# Substitutions in a minibinder against a Schleiferilactobacillus PARP catalytic domain

The site posed a problem of mixed chemistry: leucines and aromatic rings lay among long, positively charged side chains on a largely helical surface. A binder had to cover the nonpolar groups while accommodating the charges beside them. The target was a PARP catalytic domain-containing protein from Schleiferilactobacillus, and the binder was a 63-residue miniprotein with three helices.

Target sequence: MLIIGYHGTSFTNAREIVKYGFSADHFPRWTGDLGSGVYGYIQATDRPFATAEYNAAVYVALKADMHRLKPWSNRPKYGKPKTAVVQFKVDVYEDDVCDFTDYQPYDNFVELKARLGLYIHARMPFSPGASYRDNEDGWLIEYLIQKRLVHDYAVFQMDTYSPFVSRSSNFANGREICVRRLETISNLRLI

Starting binder: RTVPEIMEALRRDPQFAEFLALLDAVAEAEAGDTDSPEGRRRLREAREALRDFLERNRGRLPF

Predicted structure:
Amino acid sequence: MLIIGYHGTSFTNAREIVKYGFSADHFPRWTGDLGSGVYGYIQATDRPFATAEYNAAVYVALKADMHRLKPWSNRPKYGKPKTAVVQFKVDVYEDDVCDFTDYQPYDNFVELKARLGLYIHARMPFSPGASYRDNEDGWLIEYLIQKRLVHDYAVFQMDTYSPFVSRSSNFANGREICVRRLETISNLRLI
Amino acid sequence: RTVPEIMEALRRDPQFAEFLALLDAVAEAEAGDTDSPEGRRRLREAREALRDFLERNRGRLPF
């Protein structure tokens, strides 16, 4: 199956990605909520979400602006940082996608979180900075894969809520993927 | 794998098995007589053992 993803990042980083491709340097430092890999928004034709391109653009622009305004940042006097969106394609078999929009994977993960959450929380590394995102869910995924208890899927997919995309609801407002296998990614394009 | 199959495999992991044993000890102490000095001591000791395990294992992922 072919998935079209949209990755928001800095303009400088986006140019490097289009020229040289993604690498492990583009993974979240402390894993994301869906584990270690390249993150992007995808189109959800079955949900009333904004477009994947819009979600990626707004997410990264507002996240960069919020970071600039933090008390420890030297960025407030330099204005809003320039951001961009990289469109990419992922070619994978359907059974190599763990789709948390399906109730069975979702309910299994919720149950595993209930049974293992304290253990994972106690053992996971923490970001050294202030973080409202300890990314316990991502560390649970990595733990289960490392123990060979869950298949090492190429892609994890979930409907997520981002306050940077919309602040008016706690309901999911975007469909996200985490791509674990970089060789499945192609057709990188600056938007 | 199903959730029961995953949990069965994890019970064979010595570190996770110790965690489960510590959780069971706390649950047993909580279910017992917590109003007596002996009951309160047993509960305190079970909770301290679990806390010590969690502190010893903090920041030890990935394995």

All structures and outcomes below came from computation, and none was checked by experiment.

In the starting model, the binder's first helix lay against target L112, R115, L116 and L149. Binder F16, F19, F53 and L54 gathered around target L118 and Y119, and the C-terminal tail ran past target R123 toward Y143. Each trial altered the incumbent, the best design up to that point. Substitutions always refer to the binder.

## 1. L23F + R60K + L61P

With L23F + R60K + L61P, the modelled interface improved, and the variant became the incumbent. In the second helix, L23 had only grazed target L118, whereas the larger phenylalanine packed against it. K60 kept a backbone hydrogen bond to target R123. P61 gave up leucine's packing on target I120, R123, M124 and W139, but binder N57 and R58 gained hydrogen bonds to the target's 122–124 stretch. Better coverage of L118 or a stiffer tail may have outweighed the loss.

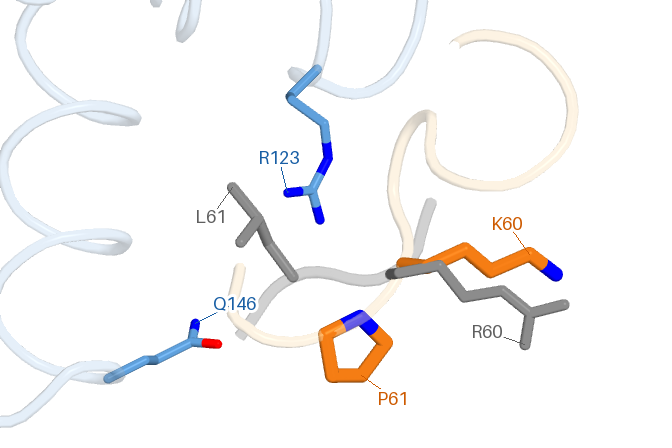
L61P and R60K near target R123 and Q146, with the old binder laid onto the new pose; old side chains are gray, new ones orange and target residues blue. The close-ups each come from a single predicted structure, whose polar contacts are dashed; a bond that most other predictions lack is treated as absent in the text.

## 2. A27E + P62L

Predicted affinity increased with A27E + P62L, and both were carried forward. Position 27, in the second helix, made no lasting contact as either residue. In the tail, P62 had rested on target Y143, Q146 and K147, while L62 reached Y119, R123 and Y143. Leucine plausibly suited these aromatic rings and the hydrocarbon part of the arginine, although it was not tested alone. Binder F23 also settled against target R115, and the hydrogen bonds newly made by N57 and R58 disappeared.

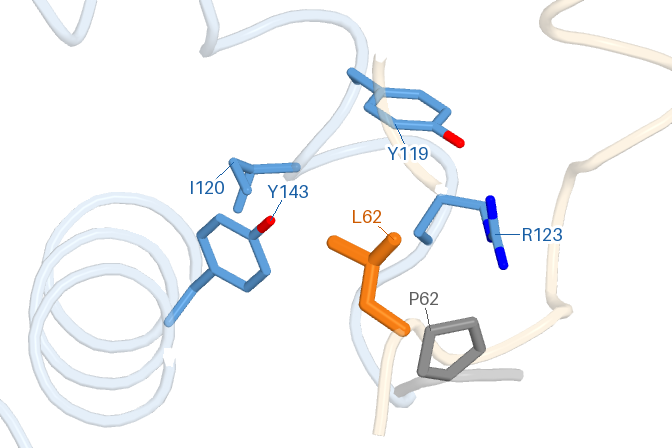
P62L with target Y119, I120, R123 and Y143, the old binder laid onto the new pose.

## 3. M7K + F19G + L54Q

The combination M7K + F19G + L54Q was predicted to bind far worse and was discarded. No reliable bound structure emerged. In the incumbent, M7 had covered target L112, R115 and L116, while F19 and L54 both lay on L118 and Y119. The substitutions removed nonpolar surface from all three binder helices and put a positive charge at a position facing target R115. Any of these changes could have been damaging.

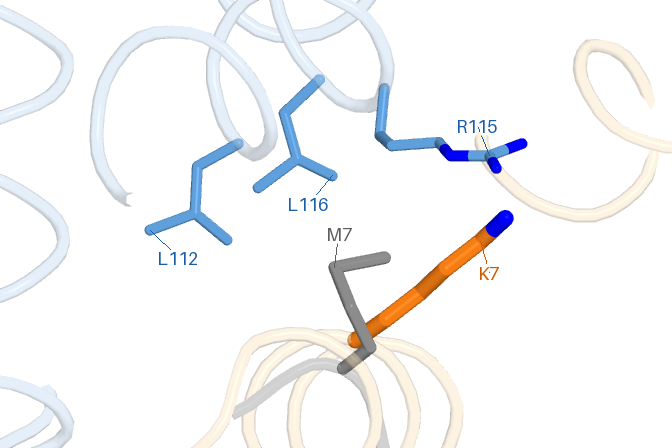
M7K with target L112, R115 and L116.

## 4. M7D + R58W

M7D + R58W sharply decreased predicted affinity, leaving the incumbent in place. The binder's placement was again uncertain. Aspartate might in principle have paired with target R115, but it is short, charged and poorly suited to covering L112 and L116. Binder R58 had only brushed target H121 and A122, so losing methionine seemed the likelier cause, though the bulky tryptophan could not be excluded.

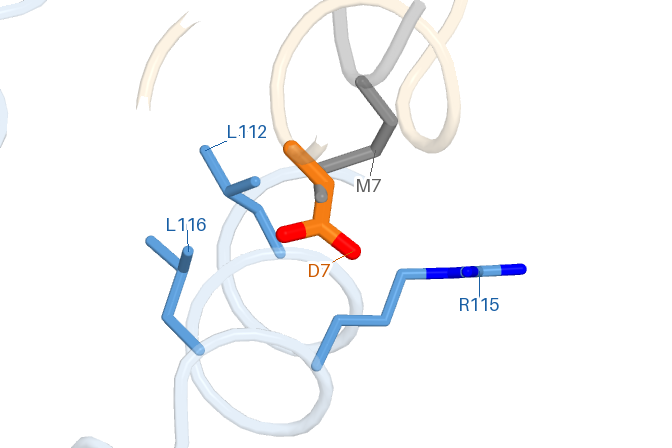
M7D with target L112, R115 and L116.

## 5. R1K + F23E + L54Q

The modelled interface deteriorated greatly with R1K + F23E + L54Q, and the set was dropped. K1 lay on target L149 as arginine had. E23 lost phenylalanine's packing on target R115 and formed no salt bridge in its place. In the third helix, Q54 retained target A122 but released L118 and Y119. New hydrogen bonds to target R123 apparently could not compensate for the lost nonpolar coverage.

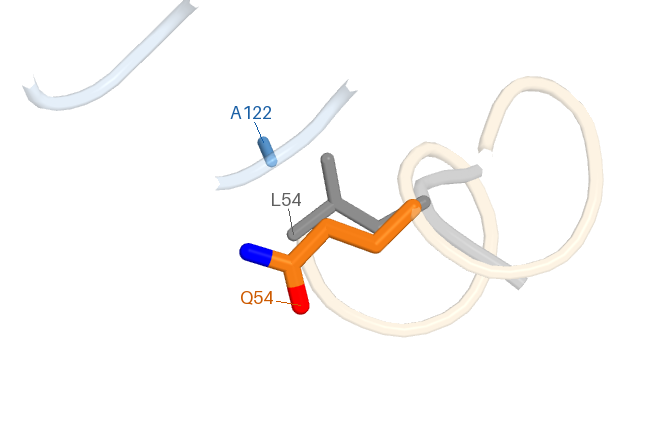
L54Q beside target A122, with the old binder laid onto the new pose.

## 6. M7Q + K60R

A variant carrying M7Q + K60R was predicted to bind much worse and was not kept. It yielded no dependable pose. K60 had packed on target R123 and made a backbone hydrogen bond to it, but the starting design's R60 had also bonded there. Suspicion therefore fell on glutamine, which is close to methionine in length but polar. Positive, negative and neutral polar residues at position 7 had now all accompanied large losses, suggesting a need for a hydrophobic side chain.

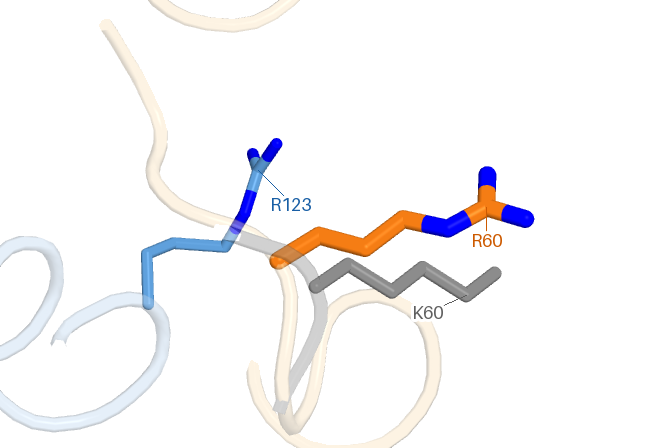
K60R beside target R123, with the variant laid onto the earlier design's pose.

## 7. E8D + Q15L + F63R

Predicted affinity decreased steeply with E8D + Q15L + F63R, so the incumbent stood. Position 8 had no persistent target contact before or after. In the loop following the first helix, Q15 had hydrogen-bonded to target Y119 and K147, whereas L15 only skimmed Y119 and R123. At the C terminus, arginine replaced phenylalanine's packing on target Y143 and Q146 with a backbone hydrogen bond to K147. Lost polar bonds, lost packing and added charge near that lysine were all possible causes.

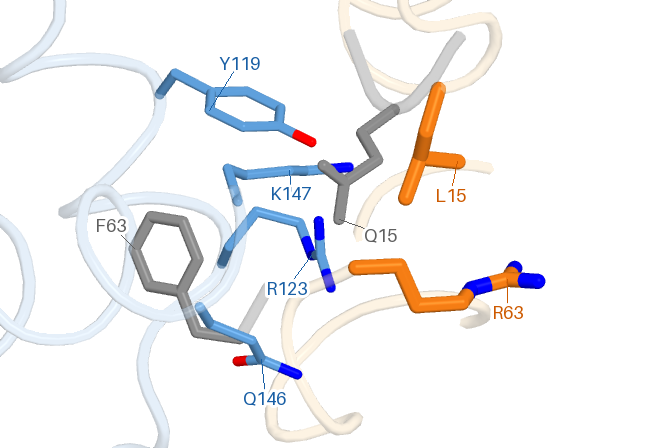
F63R and Q15L with target Y119, R123, Q146 and K147, the old binder laid onto the new pose.

## 8. V3S + L62F

V3S + L62F caused a severe deterioration of the modelled interface and was rejected. With no trustworthy pose, only the former contacts offered clues. V3, at the start of the first helix, had packed on target N108, E111 and L112, and the smaller, polar serine would cover them less well. Phenylalanine may also have been too bulky for leucine's place among target Y119, R123 and Y143.

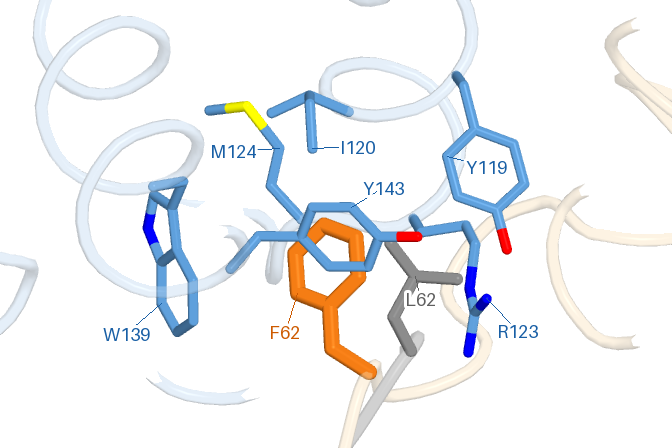
L62F with target Y119, I120, R123, M124, W139 and Y143.

## 9. D13Q + F16M

With D13Q + F16M, the binder was predicted to bind far worse, and neither substitution was retained. The complex could not be modelled with confidence. Both positions lay in the loop between the first two helices, where D13 had formed a salt bridge with target K147 and F16 had packed on L116 and Y119. The pair removed a complementary charge and a rigid ring together, leaving their separate costs unknown.

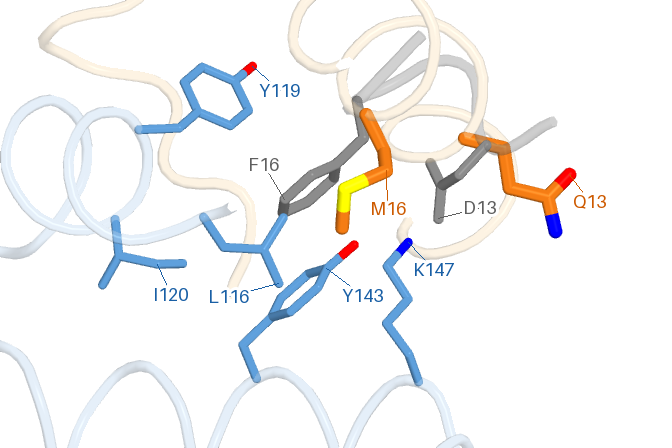
F16M and D13Q with target L116, Y119, I120, Y143 and K147, the variant laid onto the earlier design's pose.

## 10. R1H + L10V

A large decrease in predicted affinity followed R1H + L10V, and the incumbent was unchanged. H1 still touched target L149. In the first helix, L10 had spanned target L116 and L149, while V10 contacted L116 and Y143. Binder F23 and F53 also lost their packing on target R115 and Y119, respectively. The shorter, β-branched valine may have seated the helix differently, but these modest changes did not fully explain the size of the effect.

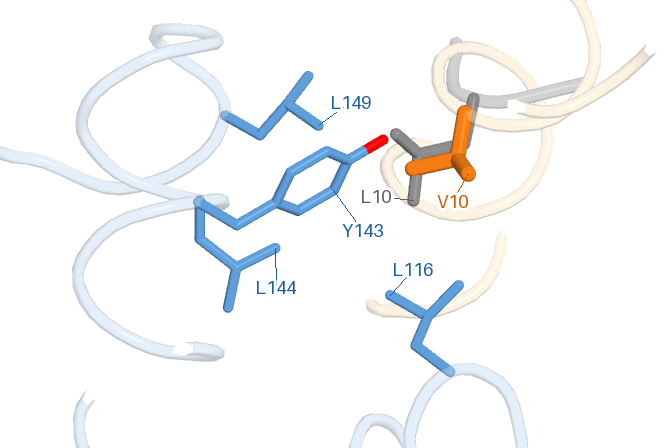
L10V with target L116, Y143, L144 and L149.

## 11. Q15N + F23L + L62P

The modelled interface deteriorated markedly under Q15N + F23L + L62P, which was set aside. The binder shifted on the target. N15 hydrogen-bonded to target Y119 and R123 but no longer to K147, L23 left R115, and P62 met W139 instead of Y119, R123 and Y143. Binder L54 also came away from target L118 and Y119. Two of the substitutions restored starting residues, so the result was consistent with F23 and L62 having contributed to the earlier gains.

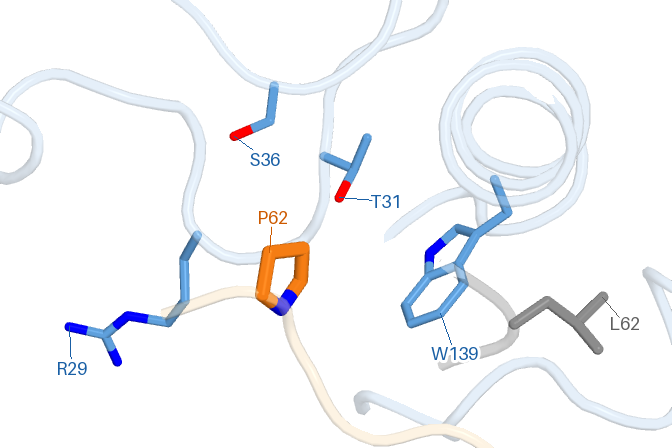
L62P with target R29, T31, S36 and W139, the old binder laid onto the new pose.

## 12. F19W + L54M

F19W + L54M was predicted to bind considerably worse, and the incumbent remained. W19 still packed on target L118 and Y119, but M54 kept only A122, as Q54 had in trial 5. Binder F23 moved from target R115 to L118. Both new residues were hydrophobic, so shape probably mattered here: the larger ring may have crowded its neighbours, or methionine may have fitted less snugly than branched leucine.

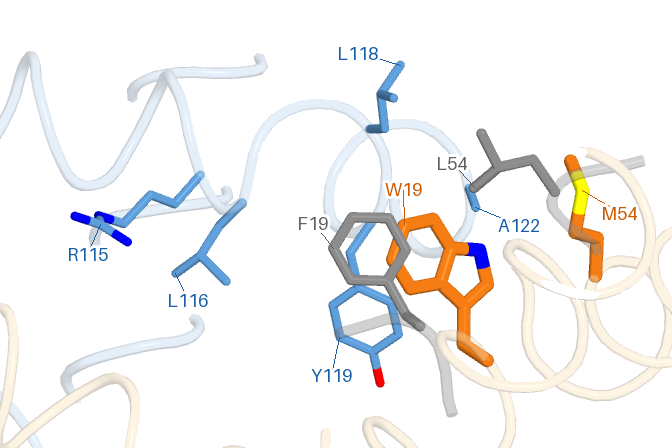
F19W and L54M with target R115, L116, L118, Y119 and A122.

## 13. F19Y + E27R + F63I

With F19Y + E27R + F63I, predicted affinity increased greatly, and the variant became the incumbent. Y19 packed on target L116 and Y119, where F19 had covered L118 and Y119, and added a hydrogen bond to the backbone of R115. Tyrosine's hydroxyl offered a polar anchor with little extra bulk. R27 lightly touched target A114. I63 packed on target W139 and Y143 in place of Y143 and Q146, and binder L62 gained a backbone-to-backbone hydrogen bond with target R123. Both the new anchor and the reseated tail could have contributed.

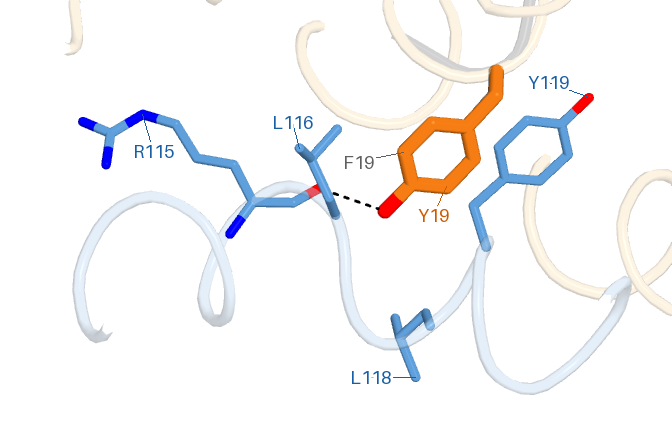
F19Y with target R115, L116, L118 and Y119.

## 14. F23L + R27A + F53H

The variant F23L + R27A + F53H was predicted to bind worse and was not adopted. L23 preserved the packing on target R115, while A27 lost the faint contact with A114. In the third helix, the more polar H53 made only marginal contact with target Y119, on which F53 had packed. Binder L62 also lost its backbone bond to target R123. Thinner coverage of Y119 was one plausible cause.

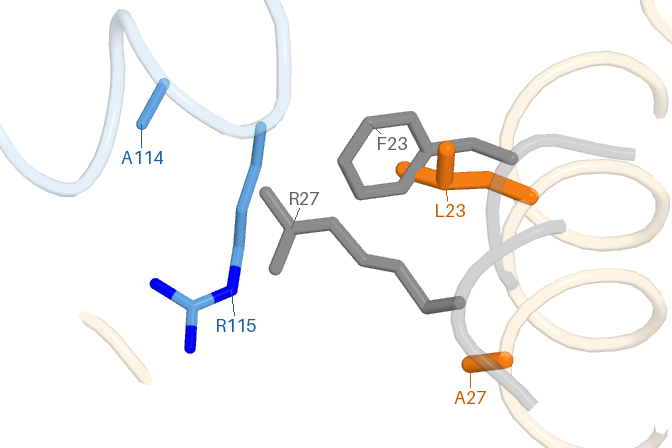
F23L and R27A beside target A114 and R115.

## 15. F16N + Y19F + L62P

F16N + Y19F + L62P led to a large deterioration of the modelled interface and was discarded. N16 hydrogen-bonded to target Y119 and Y143 but gave up the ring's packing on L116, Y119 and K147. F19 lacked the hydroxyl that had reached the backbone of target R115. P62 packed on target I120, R123, W139 and Y143, yet proline has no amide hydrogen to donate, and the backbone bond to R123 at this position was lost. The contacts gained apparently did not replace those given up.

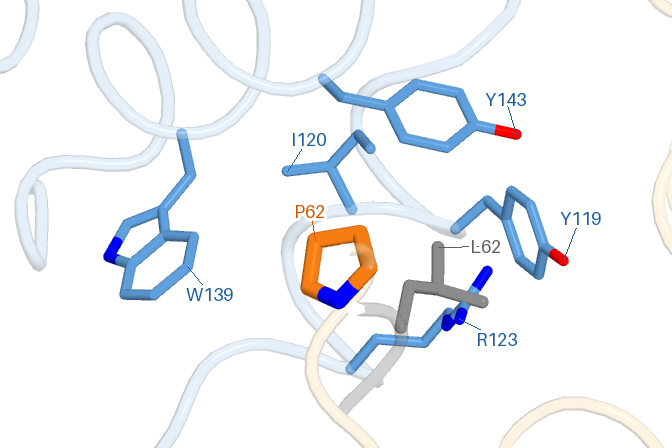
L62P with target Y119, I120, R123, W139 and Y143.

## 16. Y19K + N57E + R58Q

Predicted affinity decreased drastically with Y19K + N57E + R58Q, and the incumbent was retained. No credible pose was obtained. Binder N57 had rested on target R123, and R58 had been peripheral. Lysine at position 19 removed the ring from target L116 and Y119 and would have brought positive charge toward R115. That seemed the likeliest cause, although it was not isolated.

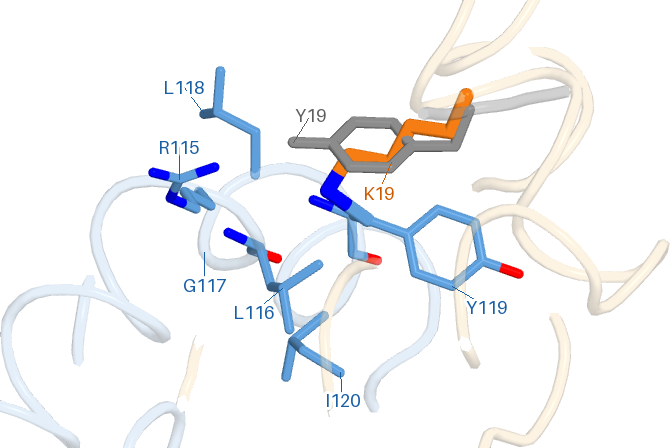
Y19K with target R115, L116, G117, L118, Y119 and I120.

## Best design

The best design was that of trial 13, which carried F19Y + L23F + A27R + R60K + L61P + P62L + F63I relative to the start. It had a confidently modelled interface and was predicted to bind far better than the starting binder.

Final binder: RTVPEIMEALRRDPQFAEYLALFDAVREAEAGDTDSPEGRRRLREAREALRDFLERNRGKPLI

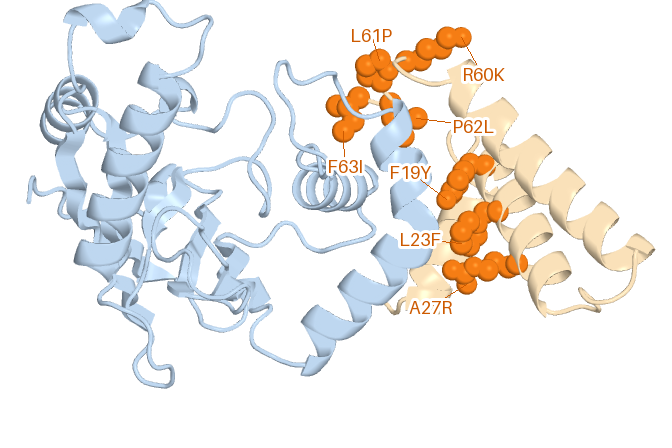
The whole final complex, with the target pale blue, the binder pale orange and side chains that differ from the start shown as orange spheres.

## What the predictions favored

Because substitutions were always made in groups, these preferences were inferred. The predictions favored a nonpolar face on the first helix, with V3, I6, M7 and L10 covering target L112, L116 and L149. Around target R115–Y119, they favored aromatic residues at binder positions 16, 19, 23 and 53, with leucine at 54. Tyrosine appeared best at 19, where it combined packing with a hydrogen bond to the target backbone.

In the tail, they favored aliphatic L62 and I63 against target Y119, W139 and Y143, with the binder backbone bonding to A122 and R123. Binder D13 and Q15 supplied polar partners for target K147.

The changes to avoid were polar or charged residues at nonpolar contacts, especially binder positions 7, 16, 23, 54 and 63, and loss of the ring at 19. Hydrophobicity alone was not enough, since V10, M16, W19, M54, F62 and P62 each appeared in variants predicted to bind much worse. The modelled site preferred closely fitting nonpolar side chains, supported by hydrogen bonds that did not come at the expense of packing.